Side-chain swaps in a nanobody designed against ribonuclease VapC

The nanobody covered a mostly helical surface of ribonuclease VapC from Bacteroidales, where leucines and isoleucines form a hydrophobic patch among acidic, basic and small polar side chains. All structures were computed, and every statement about binding rests on a prediction for the interface, not on a measurement.

Target sequence: MRNKYLLDTNICIELLHGRYHISDKIEEIGIERCVLSEITIAELYYGAYNANLQKHFREINTLERLFEIVPVFNALSLFGKNKAILRRQGLLIDNFDLLIGSTAVAHNCVLVTDNVKHLSRIPDIEIENWISR

Starting nanobody: QVQLVESGGGLVQAGGSLRLSCAASGRTSSINFMAWFRQAPGKEREFVAAVYDDVFKLYADSVKGRFTISRDNAKNTVFLQMNSLKPEDTAVYYCAASLSKTGVSGESRYDYWGQGTQVTVSS

Predicted starting complex, target first:
């Protein structure tokens, strides 16, 4: 069974900007093995409404057609558990990052993110960073 | 049911630029990827660039930074802006369209092909 790769919001933004050879990596892996979180879609819509540029809405629609969008609902219990654990440790991270990371764990995906330091705090997470600076 | 017509080829000196166009007609709503391939004399046809909805773009290593693919979905037209041209870019350039989203750098994934347009880069 092939692992799927859940691309975080920043990876999607860099893909849209044509940076860091992300499109090459996606072609190598296979587009069908790359997925997005509903939370990433929500973040992209916030950015689109904030910038108020029509091209951003077209970009989001294209991503939704190109990639599978995985639900957050079945990760909510895990999100609550992980948040409580991290709070006790004094290691809280942003709620949207925690939702995306918990979604990756719940769906047995590798999380693709540039934010390795914070996302690695999530129990049982597998991470790849496709950005090489 | 899809017809592809390339234009914009020609002779250009090394370091110069050309812009290729490919107009699609027929049942274009089923097209997922549009792409450019090229074939030099005595060589196999090779991938140049592909695009989905003018958003997701893929380039062969040999053209990265020099060539830009773009797509006008409203006119069903794909473009290839070729800058900093080299003699090794000399080839017949083919427009292609795919009904698939996978393996799009592979020539076998393309269902429709244009007749090709000659690009010649002189030293």

Numbering runs sequentially along each chain and follows no antibody scheme. At the start, the binder's CDR2 lay across the hydrophobic patch and reached target T62 and R65, while CDR3 hydrogen-bonded to target E27 and R65. Each variant carried several binder swaps and was compared with the parent, the best design at that point, so no swap was tested alone.

In D53E+L58V+G103D, the original CDR2 aspartate had hydrogen-bonded to target T62 and formed a salt bridge with R65. The CDR2 leucine had rested on target S23 and E27, and the CDR3 glycine had grazed E27. With these swaps, predicted affinity fell sharply. No reliable complex emerged, though a shorter side chain at 58 and a new acid near target E27 could both have been costly.

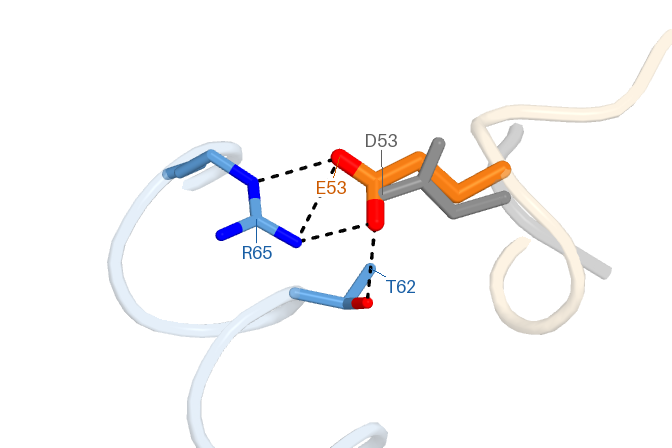
D53E beside target T62 and R65, with the old side chain in gray, the new one in orange and target residues in blue. In every panel, a dashed line is a polar contact in that particular model; the text goes by what most predictions agree on, which may be fewer bonds.

K57R+Y59R+S105P changed two CDR2 residues: the lysine had bonded through its backbone to target S23, and the tyrosine had brushed D24. The CDR3 serine had held target E27 through both backbone and side chain. Binding was expected to go down steeply, and the binder could not be placed with confidence. Proline lacks both a backbone NH and a hydroxyl, so it probably could not keep those bonds.

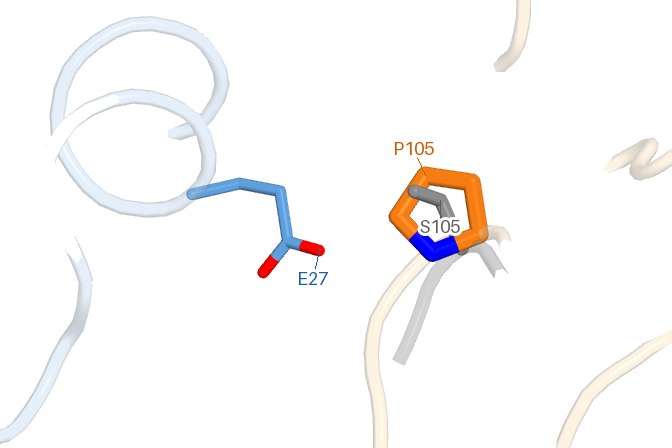
S105P near target E27, with the variant laid onto the parent's pose.

D53Y+V55H+S105R replaced the binder's links to target T62, R65 and E27, along with a CDR2 valine that lay against target E59 and T62. Modelled binding deteriorated greatly. The pose was uncertain, but tyrosine cannot reproduce the aspartate's salt bridge, which may have contributed.

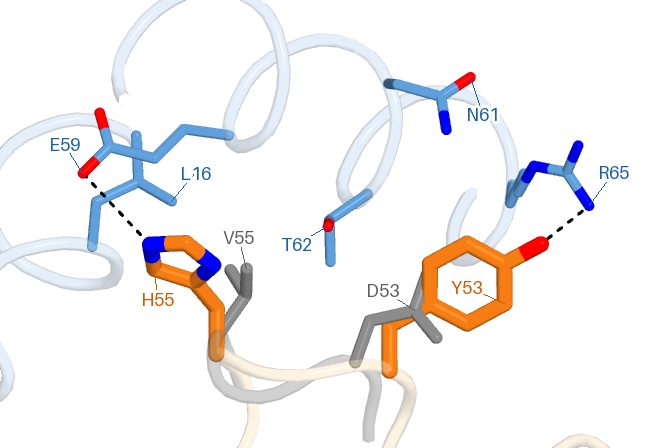
D53Y and V55H with target L16, E59, N61, T62 and R65.

In N32E+F56Y+V104I, the CDR1 asparagine had made no lasting contact, and the CDR3 valine had offered target E27 a backbone hydrogen bond. The CDR2 phenylalanine had sat among target L15, S23, I26, I31 and L66. After these swaps, predicted affinity was higher, and the variant became the parent. Binder Y56 kept all that packing except with S23, I104 kept the backbone bond, and F33 gained contact with target L66. Binder E32 still had no steady partner, and these modest changes did not clearly explain the gain.

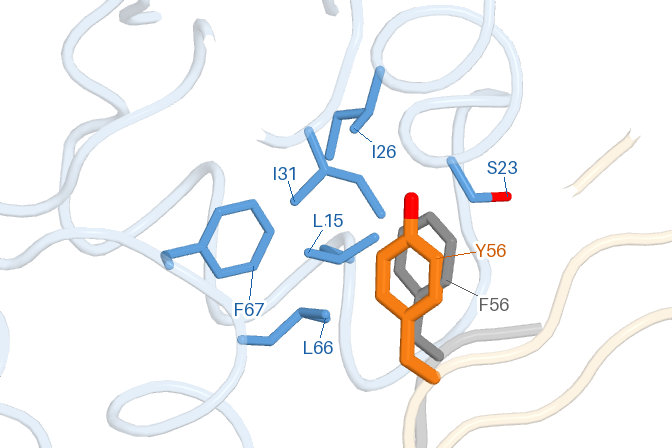
F56Y among target L15, S23, I26, I31, L66 and F67.

Y52F+V55I+Y56F altered CDR2, where Y52 had leaned on target T62 and L66, V55 on E59 and T62, and Y56 on the hydrophobic patch. The swaps left a predicted weaker binder. F52 additionally reached target R65 and I55 reached target R58, while F56 traded target I31 for S23. Binder E32 also formed a salt bridge with target R65. The added contacts did not account for the decline, which might reflect the lost hydroxyls or extra bulk at 55.

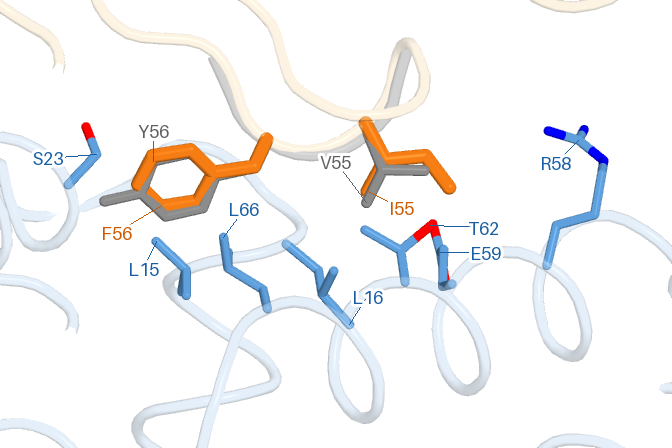
Y56F and V55I with target L15, S23, R58, E59, T62 and L66.

Y52F+V55E+T102I changed the same two neighbours of target T62, plus a CDR3 threonine that lightly touched target E32. Computed affinity dropped far below the parent's, and no dependable pose was found. Repulsion between the new glutamate and target E59 was a plausible cause.

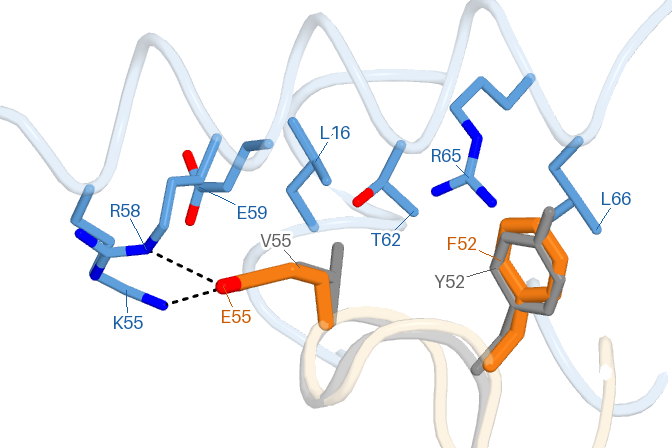
V55E and Y52F with target K55, R58, E59, T62, R65 and L66.

Y56F+I104L+S105T replaced the tyrosine on the hydrophobic patch and both CDR3 residues bonded to target E27. Binding was predicted to go down. Binder L104 lay against target E27 and I31, and T105 kept a side-chain bond to E27, but both backbone hydrogen bonds disappeared. Since F56 retained the ring's packing, those lost bonds were a likely cause.

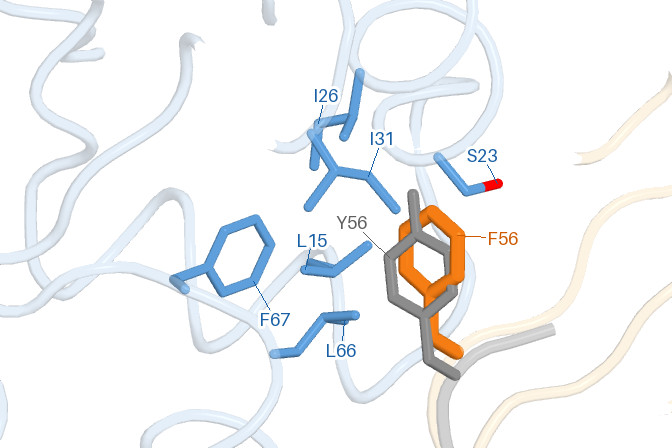
Y56F among target L15, S23, I26, I31, L66 and F67.

D53E+K101D+G103K involved the aspartate paired with target R65 and the glycine beside target E27. The CDR3 lysine had bonded to the backbone of target R65 and rested on L66. Predicted binding deteriorated markedly. Binder E53 preserved the aspartate's contacts and K103 gained a bond to the backbone of target E27, whereas D101 only skimmed target I31 and L66. This pointed to the loss of K101, since a carboxylate cannot donate a hydrogen bond to a backbone carbonyl.

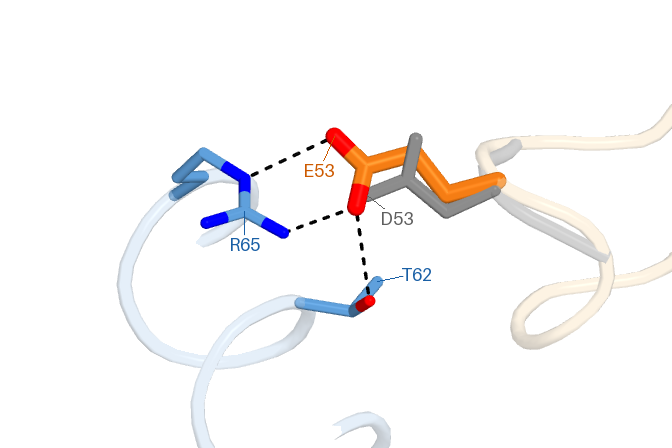
D53E with target T62 and R65.

In Y52F+V55H+T102K, the old CDR2 residues had both lain against target T62, and the threonine had grazed target E32. Afterward, modelled affinity was much lower. Binder F52 and H55 added contacts with target R65 and R58, respectively, and binder E32 paired with R65, but Y56 lost target I26. The larger histidine may have shifted CDR2, although the contacts gave no clear reason for so large a drop.

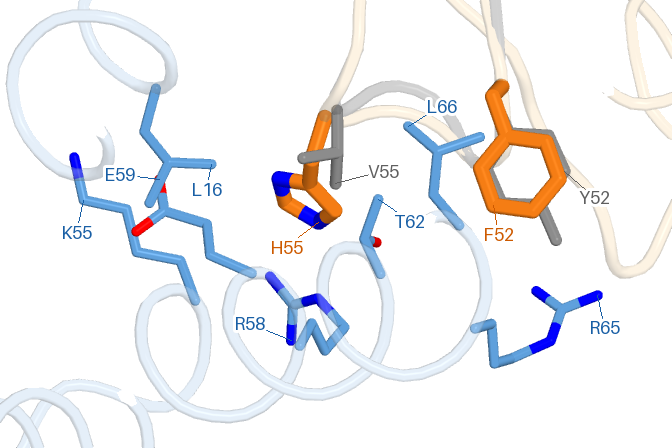
V55H and Y52F with target K55, R58, E59, T62, R65 and L66.

V55M+Y59W+I104Y enlarged the valine against target E59 and T62, the tyrosine near target D24, and the isoleucine bonded to target E27. The result was predicted to be a far weaker binder. Crowding was a possible reason, but there was no trustworthy pose in which to check it.

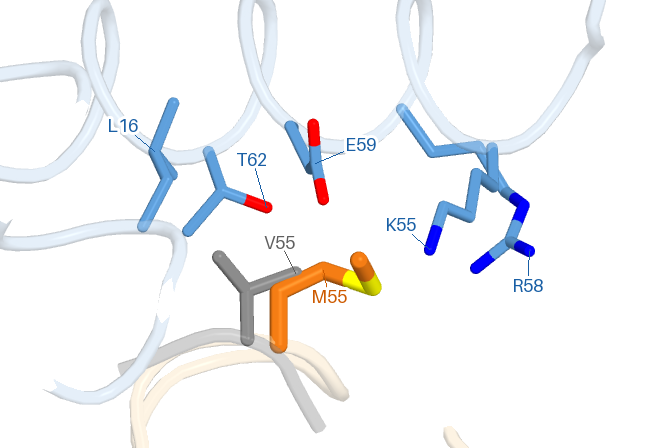
V55M with target L16, K55, R58, E59 and T62.

Y52A+L99R+T102S removed the ring that lay on target T62 and L66. In CDR3, the leucine had lacked a steady contact and the threonine had brushed target E32. With these swaps, predicted affinity rose, and the variant became the parent. Binder A52 and S102 touched the target only lightly, and R99 found no stable partner. Binder E32 formed a salt bridge with target R65, Y56 exchanged target I26 and I31 for S23 and F67, and F33 lost target I31. Removing the ring may have let the binder settle differently. The salt bridge alone was a poor explanation, having also appeared in variants that fared worse.

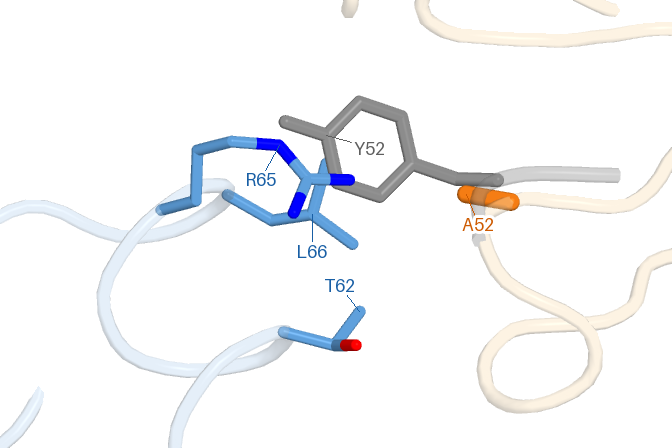
Y52A beside target T62, R65 and L66.

S98T+G103R+G106E lay within CDR3, where G103 had just reached target E27 and the other two residues had made no persistent contact. Binding was expected to go up, and these swaps were carried forward. Binder R103 still only grazed target E27, and T98 and E106 gained no steady partners, so direct contacts did not explain the result. Replacing two glycines may have stiffened the loop.

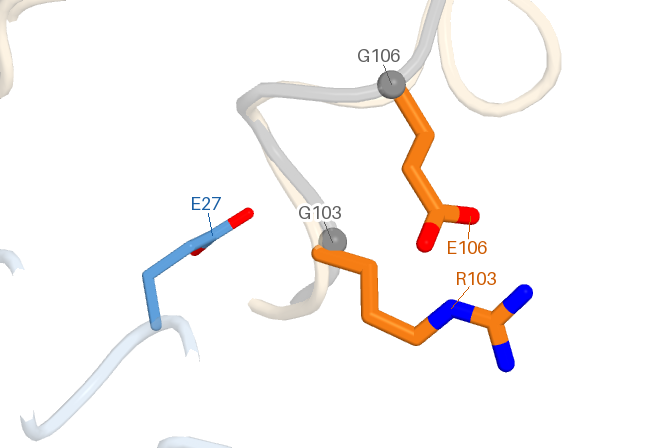
G103R and G106E with target E27.

V55I+Y56R+I104L changed the valine on target E59 and T62, the tyrosine on target L15, S23, L66 and F67, and the isoleucine bonded to target E27. Computed binding deteriorated severely, and the complex had no well-defined arrangement. A charged arginine was probably a poor substitute for a ring on this largely nonpolar patch.

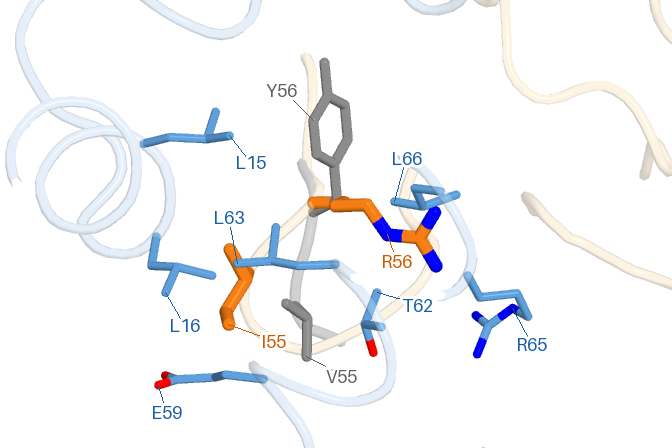
Y56R and V55I laid onto the parent's pose, with target L15, L16, E59, T62, L63, R65 and L66.

In F33I+K101N+S105Y, the CDR1 phenylalanine and the lysine had both contacted target L66, the lysine had bonded to the R65 backbone, and the serine had held target E27. After the swaps, predicted affinity was far lower. No convincing pose remained, perhaps because contacts with two separate stretches of the target were disturbed at once.

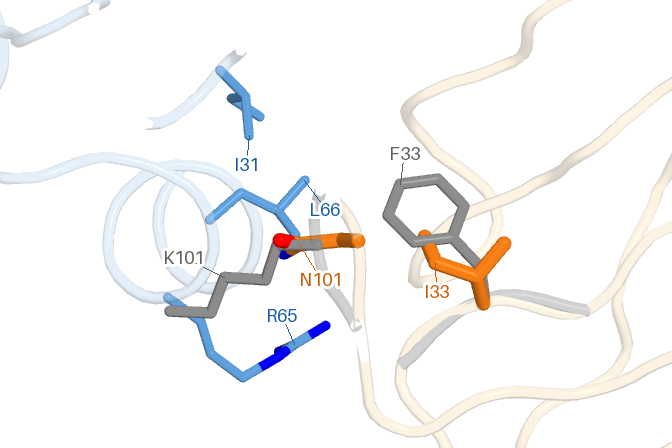
K101N and F33I laid onto the parent's pose, with target I31, R65 and L66.

Y59E+K101T+S102A replaced that same lysine and two peripheral residues, the tyrosine near target D24 and the serine near target I31 and E32. The swaps left a much weaker binder in the prediction. Binder T101 still lay against target L66 but lost the bond to the R65 backbone, while binder E59 and A102 stayed marginal. Binder E32 stopped packing against target R65, and framework K64 exchanged its hydrogen bond to target H21 for packing. The lost bonds and a new acid near target D24 were plausible causes.

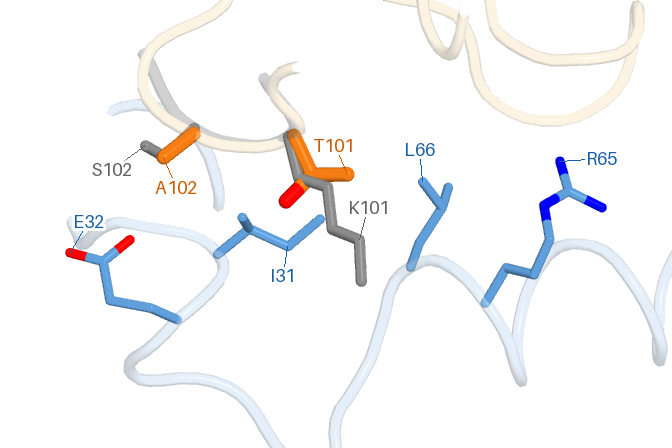
K101T and S102A with target I31, E32, R65 and L66.

The best design combined N32E+F56Y+V104I, Y52A+L99R+T102S and S98T+G103R+G106E. It was predicted to bind far better than the starting nanobody, through a confidently modelled interface.

Final nanobody: QVQLVESGGGLVQAGGSLRLSCAASGRTSSIEFMAWFRQAPGKEREFVAAVADDVYKLYADSVKGRFTISRDNAKNTVFLQMNSLKPEDTAVYYCAATRSKSRISEESRYDYWGQGTQVTVSS

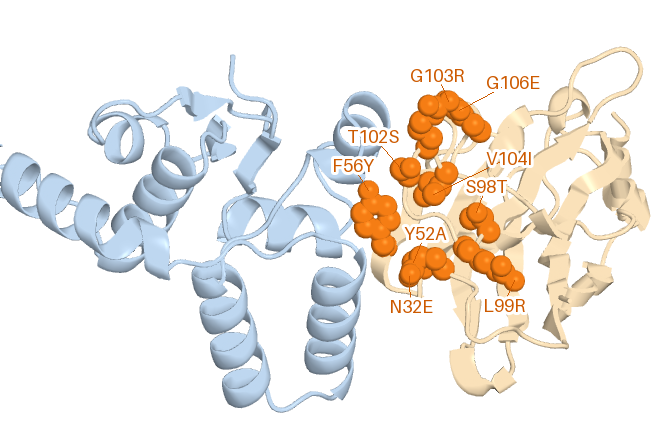
The whole final complex, with the target in pale blue, the binder in pale orange and side chains that differ from the start as orange spheres.

Overall, the predictions favored aromatic packing flanked by polar anchors, although the grouped swaps make each position's role an inference. Binder Y56 covered target L15, S23, L66 and F67, supported by F33 on L66, a compact V55 on E59 and T62, and L58 on S23, D24 and E27. Target R65 was met by the binder's acidic E32 and D53 at its side chain and by K101 at its backbone. Target E27 was held by the backbones of binder I104 and S105 and by the serine hydroxyl, and framework K64 paired with target D24. A small residue at binder position 52 and side chains in place of the glycines at 103 and 106 accompanied gains.

The predictions disfavored every variant that replaced binder D53, V55, Y59, K101 or S105, or that put leucine or tyrosine at 104. They argued against charge at 56, extra bulk at 55, and giving up the CDR3 hydrogen bonds in exchange for more packing.